The target was aspartate racemase from Enterobacterales.

Target sequence: MNDACVRPEWVGVIATQGTLEAGWYQHRLAQQDIEVVVPTEEELTQWFVPGCYAVKRGALKEGGEWLSLQANALFARGAQKLVLACTEVPVALEAVNAPFRHLTFDPAQALAERCSQLWQITR

Starting antibody Fv, with heavy (H:) and light (L:) chains each numbered sequentially: VH: QVQLVESGGGLVKPGGSLRLSCAASGFTLINLITNWVRQAPGKGLEWVGRITPKIPSYTTDHAAPVKGRFAISRDDSENTLYLQMNSLKTEDTAVYYCTTLAVIDDDGGSEITWVWGQGTMVTVSS VL: DIQMTQSPSSLSASVGDRVTITCRAGQSIRTPVNWYQQKPGKAPKLLIYANSDLRSGVPSRFSGSGSGTDFTLTISSLQREDFATYYCQQHHYGMSFGGGTKVEIK

A model of the two together, with the target as the first chain:
């Protein structure tokens, strides 16, 4: 079930190495009992960084292919949903019409409480 | 409908060679890591190896028992994965599967699954 | 690579019985485990993704749980169609499988 109100047990986080090393998303998700899968250093170097550079150059479809590789690696390791903690990623994935886009969330959406707790919009 | 179909299995003598194919339909392999897994008769599942996407370059990794004898390749324009098996031994006798993770988009949303082919049998016997 | 030790290797049970199968990772893993069902002559079928997420068409009598080193698959009320071999799979460092559990109906 991919209902927006259903809290996943395992989430992948796509972010810069510095963001991942800072641990902010991992810590906040752990407070909600959500486990985190992160890119390896090699994946960031070979796929994430080139993908982000392509988006910055305006090559959205090229960027989307690189960033889809990063996303697929996280799913292969058991991520049920992805948090896209970098503004380039959603734009690029939309440009390639990524089949997993329903499983991706921005940071604010991912850090929100369950639908029934803090905000009317979570209902 | 997503599908993986292995082919090229058969009977071969020890020391021989065989090339397996795995054709994908209903989805594309181009940006997926793809795997070969084998199963000897009456035994469990054993990972054989994998190949990464083309970008930045194809790389492969193999299980120790087959390293140096097996080579994985792919043809993304044909949506097909290959396993070249050389210097075959009787212990290589198994059903060979290809498998990869795919996200299936249906009416109600996306579902993550590991797609498996039906397998192709390789028998290495004198 | 992470070794997965699955137990029991086989079991016999009656229709309606509760069946529990365990996988133990050789070291703590920070990723979930998948579970497969395999019937004779067929390819493995993914039952459970990410420890506990049932795939489409899998009956609710199947459930999974676990973390770290210990993972379980439970069939709450065994049915005739559940006669099969079950495998756990990890993908934390490479791909590896448990040795399998053959479930036989008495």
């Amino acid at each position: 079930m991919n209902d927006a109100c259903v809290r996943p047990e395992w989430v992948g986080v796509i972010a810069t190495q510095g963001t991942l090393e800072a641990g902010w998303y991992q810590h906040r998700l752990a407070q909600q009992d959500i486990e985190v899968v992160v890119p390896t250093e090699e994946e960031l170097t070979q796929w994430f960084v080139p993908g982000c550079y392509a988006v910055k150059r305006g090559a959205l479809k090229e960027g989307g292919e690189w960033l889809s590789l990063q996303a697929n690696a996280l799913f292969a390791r058991g991520a049920q949903k992805l948090v896209l903690a970098c503004t380039e990623v959603p734009v690029a994935l939309e440009a390639v019409n990524a089949p997993f886009r329903h499983l991706t969330f921005d940071p604010a959406q991912a850090l929100a409480e369950r639908c029934s707790q803090l905000w009317q919009i979570t209902r | 409908q997503v599908q993986l179909v292995e082919s090229g299995g058969g009977l071969v003598k020890p020391g021989g060679s065989l090339r397996l194919s795995c054709a994908a339909s209903g989805f594309t392999l181009i940006n997926l890591i793809t795997n070969w897994v084998r199963q000897a008769p009456g035994k469990g599942l054993e990972w054989v190896g994998r190949i990464t996407p083309k970008i930045p370059s194809y790389t492969t990794d193999h299980a120790a028992p087959v390293k140096g004898r097996f080579a994985i390749s792919r043809d993304d324009s044909e949506n097909t994965l290959y396993l070249q098996m050389n210097s075959l031994k009787t212990e290589d006798t198994a059903v060979y599967y290809c498998t990869t993770l795919a996200v299936i988009d249906d009416d109600g949303g996306s579902e993550i699954t590991w797609v498996w082919g039906q397998g192709t049998m390789v028998t290495v016997s004198s | 690579d992470i070794q997965m030790t699955q137990s029991p290797s086989s079991l016999s049970a009656s229709v309606g019985d509760r069946v529990t199968i365990t996988c133990r990772a050789g070291q703590s893993i920070r990723t979930p485990v998948n579970w497969y069902q395999q019937k004779p002559g067929k390819a493995p079928k993914l039952l459970i993704y990410a420890n506990s997420d049932l795939r489409s068409g899998v009956p609710s009598r199947f459930s999974g749980s676990g973390s770290g080193t210990d993972f379980t698959l439970t069939i709450s009320s065994l049915q005739r169609e559940d006669f099969a071999t079950y495998y756990c799979q990890q993908h934390h460092y490479g791909m590896s499988f448990g040795g399998g559990t053959k479930v036989e109906i008495k």

None of these binders was made or tested, so every structure and binding effect here is a computed prediction.

With H:S110E, H:W114Y, L:P32R and L:S52G applied, predicted binding fell sharply. In the starting design, H:Ser110 had hydrogen-bonded to the backbone of target Pro99, and L:Ser52 to target Glu9. H:Trp114 had rested on Ala76, and L:Pro32 on Trp10 and Gly78. The mutant could not be placed reliably on the target, so the damage could not be traced to any one mutation.

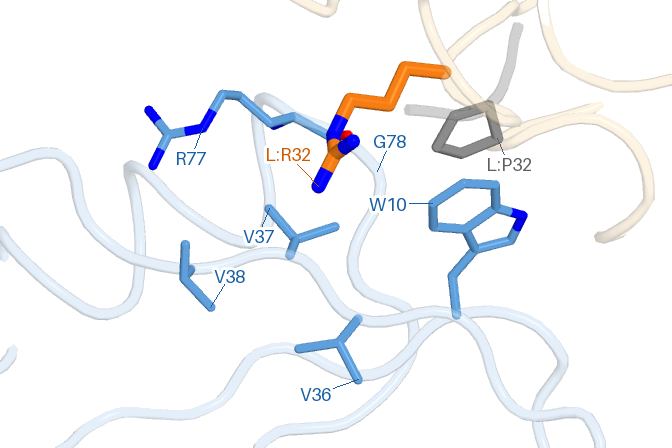
L:P32R laid onto the earlier pose near target Trp10 and Gly78, with the old side chain gray, the new one orange and target residues blue. Dashes in these pictures mark polar contacts in a single prediction; the text goes by what most predictions agree on, which may be fewer bonds.

The H:I33N, L:S52D mutant was predicted to bind less strongly than the starting design. L:Asp52 traded the hydrogen bond to Glu9 for a salt bridge with Arg7, and H:Asp105 gained contacts with Pro99 and Arg101. However, H:Asn33 lost the isoleucine's faint touch on Trp47, and H:Trp114 left Ala76. The new salt bridges apparently did not compensate.

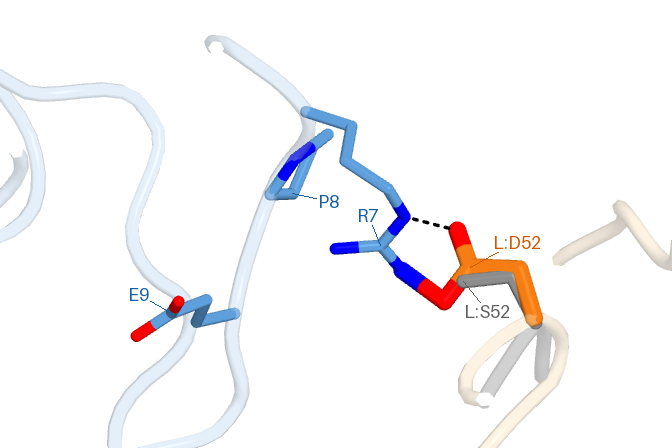
L:S52D beside target Arg7, Pro8 and Glu9.

The computed consequence of H:S110Y, L:P32L, L:Y49P and L:N51S was much weaker binding, with no dependable pose. L:Tyr49, a framework residue, had lain against target Gly78, Ala79 and Gln80 and hydrogen-bonded to the backbone of Phe75 and Ala79. Proline offers neither a flat ring face nor a hydroxyl, which made it a plausible culprit, although the contacts of H:Ser110 and L:Pro32 were also at stake.

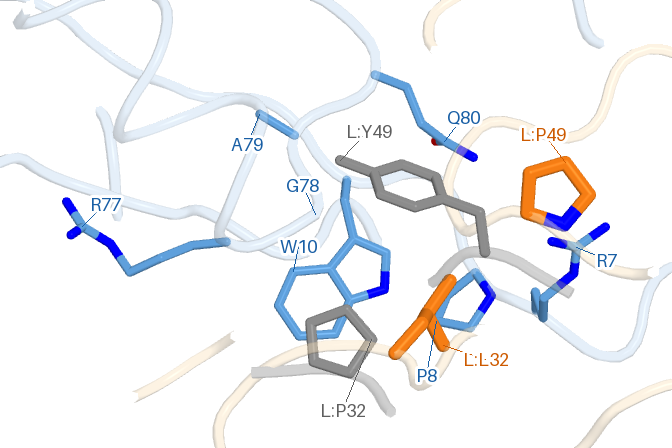
L:Y49P and L:P32L near target Trp10 and the stretch from Arg77 to Gln80.

Introducing H:P56F and L:S52H greatly decreased the predicted affinity, and again no credible complex emerged. H:Pro56, in CDR-H2, had fitted against target Gln46 and Trp66, where a phenyl ring may have been too bulky. Replacing L:Ser52 also removed the hydroxyl that had bonded to Glu9.

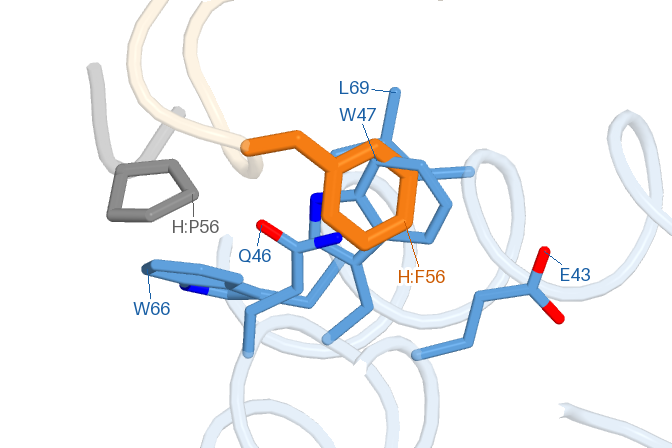
H:P56F laid onto the earlier pose near target Gln46, Trp47 and Trp66.

With H:N31I, H:V103F and L:D53T applied, modelled binding was enhanced, and this mutant became the best design so far. In CDR-H3, H:Val103 had reached only Phe100, whereas phenylalanine spread across Phe75, Pro99, Phe100 and Leu103, a nonpolar patch suited to a hydrophobic side chain. H:Ile31 gave up the asparagine's contacts with Leu69 and Asn72 for Ser68 and Pro99, while L:Thr53 kept the hydrogen bond to Gln80. The wider packing might explain the gain, but no mutation was tested alone.

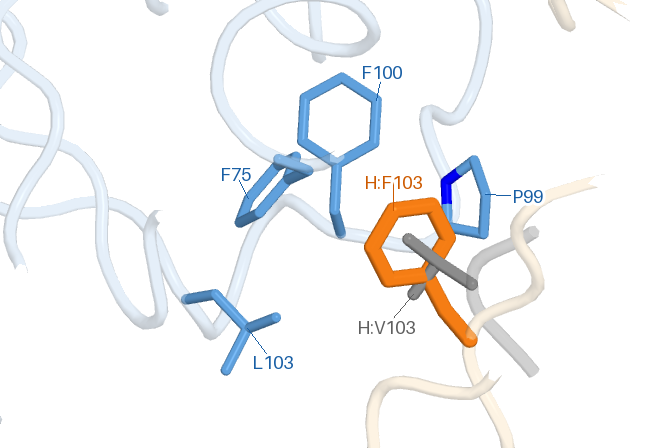
H:V103F among target Phe75, Pro99, Phe100 and Leu103.

The L:Y49F, L:T53D mutant was expected to bind more strongly still, and both mutations were carried forward. L:Phe49 lay on Gly78, Ala79 and Gln80 without the tyrosine's backbone hydrogen bonds, and the restored L:Asp53 bonded to Gln80 as threonine had. These contacts did not readily explain the improvement, but they suggested that the hydroxyl at L:49 was dispensable.

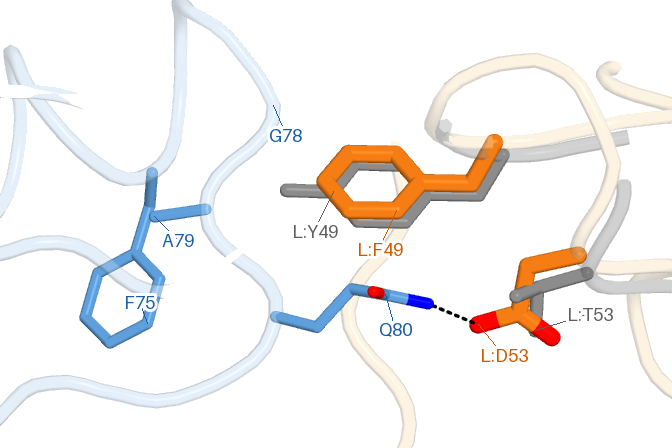
L:Y49F and L:T53D beside target Phe75, Gly78, Ala79 and Gln80.

The expected consequence of H:P56Y and L:T31W was a severe loss of binding. H:Pro56 had been touching Trp66 and Leu69, and L:Thr31 had been touching Arg77. With large aromatics at both sites, the binder found no convincing position. This was the second such result with an aromatic at H:56, hinting at limited room there, though the tryptophan could also have been responsible.

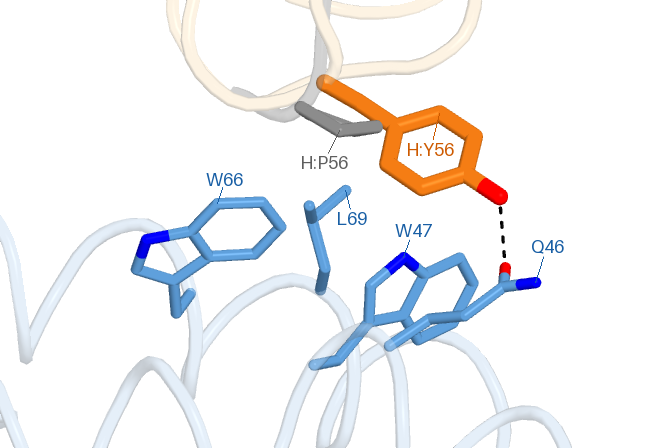
H:P56Y near target Trp47, Trp66 and Leu69.

Introducing H:I31E, H:T52L, H:I55V and H:P56A increased the predicted affinity, making this the best design so far. H:Leu52 packed on Trp47, where threonine had made no lasting contact. The smaller H:Val55 still met Glu65 and Trp66, and H:Ala56 kept Trp66 while letting go of Leu69. H:Glu31 hydrogen-bonded to Ser68 and recovered a backbone hydrogen bond with Asn72, despite sitting near the like-charged Glu65. H:Ile33 also picked up Ala73. Compact nonpolar side chains seemed to suit the two target tryptophans, but the four mutations shared the credit.

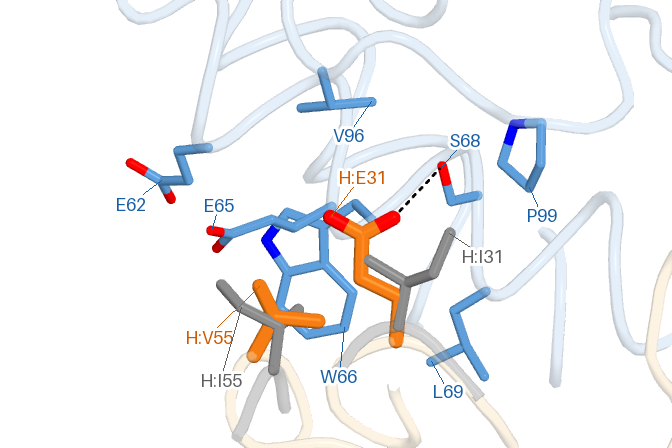
H:I31E and H:I55V near target Glu65, Trp66, Ser68 and Leu69.

With H:E31Y, H:F103V and L:F49Y applied, predicted binding was maintained, and the best design so far stood. H:Tyr31 replaced the glutamate's hydrogen bonds and charge repulsion with packing on Glu65, Ser68 and Val96. H:Val103 lost Pro99 but held the rest of the nonpolar patch, and L:Tyr49 regained its backbone hydrogen bonds. Either gains and losses canceled, or phenylalanine at H:103 mattered less than its broad contact implied.

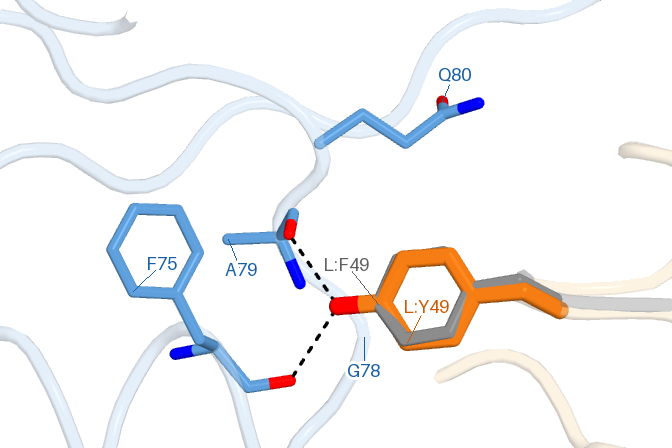
L:F49Y beside target Phe75, Gly78, Ala79 and Gln80.

The H:F103M, L:R30H mutant was predicted to bind about as strongly as the best design so far and was not kept. Methionine, flexible and hydrophobic, retained Pro99, Phe100 and Leu103 and exchanged Phe75 for His102. L:His30 only grazed Trp10, Val36 and Val37, as arginine had. A few contacts lapsed elsewhere, including the bond from H:Glu31 to Ser68, at no evident cost.

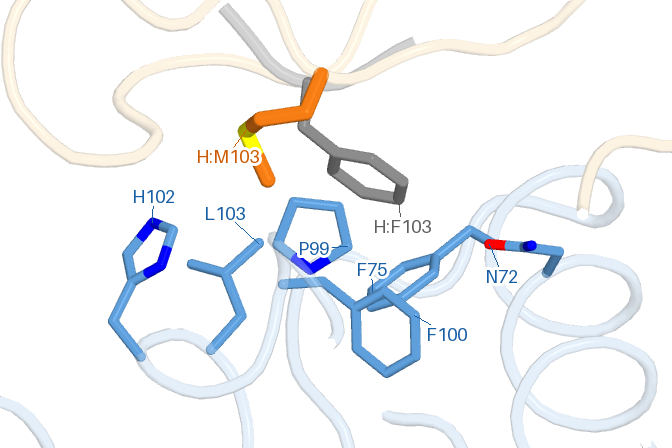
H:F103M among target Phe75, Pro99, Phe100, His102 and Leu103.

The modelled consequence of H:E31L, H:F103V, H:I104L and L:H92D was preserved binding, so none was adopted. H:Leu31 packed on Glu65, Ser68 and Val96 and kept the backbone bond with Asn72, while H:Val103 reached only Phe75 and Phe100. The other two sites were peripheral: H:104 made no stable contact before or after, and L:92 merely brushed Arg77.

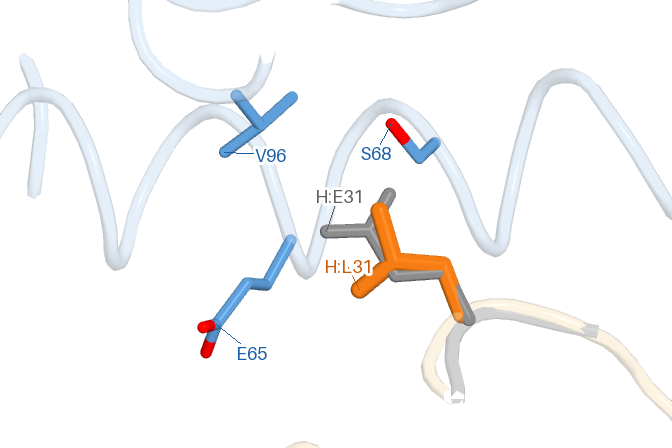
H:E31L near target Glu65, Ser68 and Val96.

Introducing H:A56N, H:S110T, L:F49L and L:S52L decreased the predicted affinity. H:Asn56 added Leu69 to its Trp66 contact, L:Leu52 reached Arg7, and H:Thr110 stayed as marginal as the serine. But L:Leu49 no longer held Gly78, Ala79 or Gln80. Its neighbor L:Ala50 lost Gln80, H:Ile33 lost Ala73, and H:Phe103 lost Leu103. Branched leucine seemed a poor substitute for a flat ring against this loop.

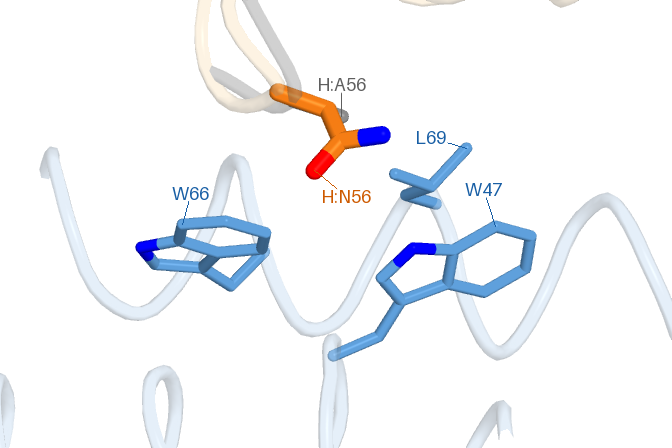
H:A56N beside target Trp47, Trp66 and Leu69.

With L:R30S, L:P32R and L:F49L applied, computed binding was reduced. L:Ser30 dropped the arginine's light contacts, and L:Arg32 kept Trp10 but swapped Gly78 for Val37. L:Leu49 again came away from the loop, and the same three contacts disappeared elsewhere. Since L:F49L was the only mutation shared with the previous mutant, losing the ring was the likeliest common cause.

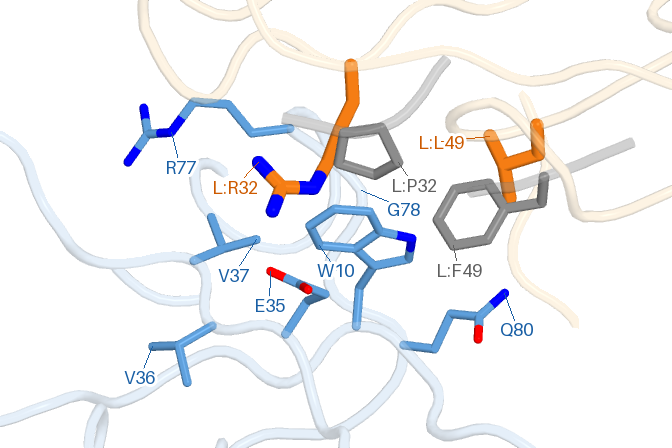
L:P32R and L:F49L near target Trp10, Val37, Gly78 and Gln80.

The H:S110N, L:R30L mutant was expected to bind about as strongly as the best design so far, which stayed in place. H:Asn110 settled against His102, which serine had only skimmed, and L:Leu30 lightly touched Trp10 and Val36, much as arginine had. Both positions appeared to lie on a tolerant rim of the interface.

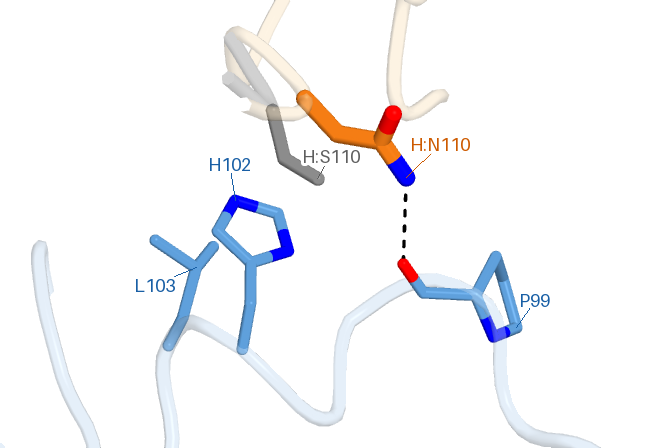
H:S110N near target Pro99, His102 and Leu103.

The predicted consequence of H:E31N and L:F49Y was essentially unchanged binding. H:Asn31 kept the backbone bond with Asn72, shedding both the Ser68 bond and the repulsion from Glu65. L:Tyr49 packed like phenylalanine and again bonded to the backbone of Phe75 and Ala79, yet the pair brought no net gain.

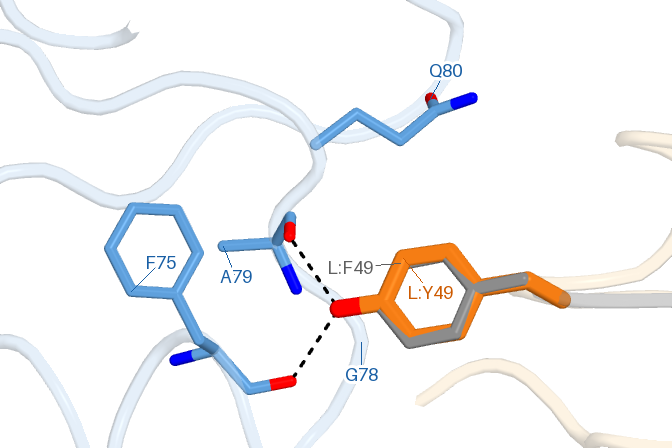
L:F49Y against target Gly78, Ala79 and Gln80, with Phe75 nearby.

The best design overall was therefore the eighth mutant, which differed from the start by H:N31E, H:T52L, H:I55V, H:P56A, H:V103F and L:Y49F. It had a confidently modelled interface and was predicted to bind far better than the starting design.

Final sequence: VH: QVQLVESGGGLVKPGGSLRLSCAASGFTLIELITNWVRQAPGKGLEWVGRILPKVASYTTDHAAPVKGRFAISRDDSENTLYLQMNSLKTEDTAVYYCTTLAFIDDDGGSEITWVWGQGTMVTVSS VL: DIQMTQSPSSLSASVGDRVTITCRAGQSIRTPVNWYQQKPGKAPKLLIFANSDLRSGVPSRFSGSGSGTDFTLTISSLQREDFATYYCQQHHYGMSFGGGTKVEIK

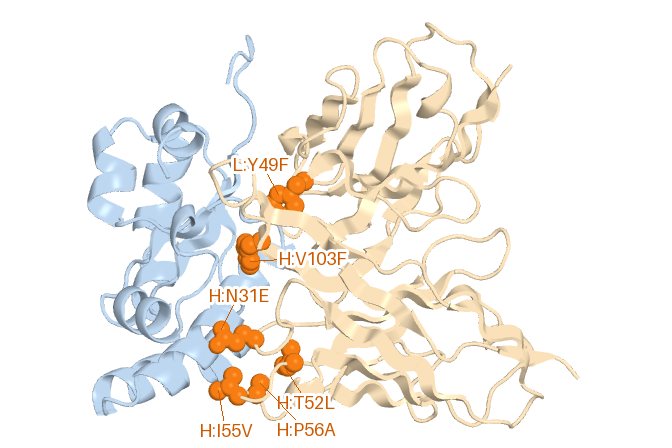
The final complex, with the target pale blue, the binder pale orange and side chains that differ from the start as orange spheres.

Taken together, the predictions favored a largely nonpolar interface. The target's Gly78 to Gln80 loop was best met by an aromatic ring at L:49, either phenylalanine or tyrosine, with L:Asp53 hydrogen-bonding to Gln80 and L:Pro32 on Trp10 and Gly78. The patch formed by Phe75, Pro99, Phe100 and Leu103 took a hydrophobic residue at H:103, where phenylalanine, methionine and valine all served. H:Leu101, H:Ile112 and H:Trp114 completed the packing around Phe75 and Ala76. Target Trp47 and Trp66 were suited by leucine at H:52 and compact side chains at H:55 and H:56, while H:31 accepted charged, polar and nonpolar residues.

The predictions argued against leucine or proline at L:49, aromatics at H:56, and replacing L:Pro32, although each warning came from mutants carrying several changes. They also gave little reason to chase extra polar bonds at the expense of the central packing.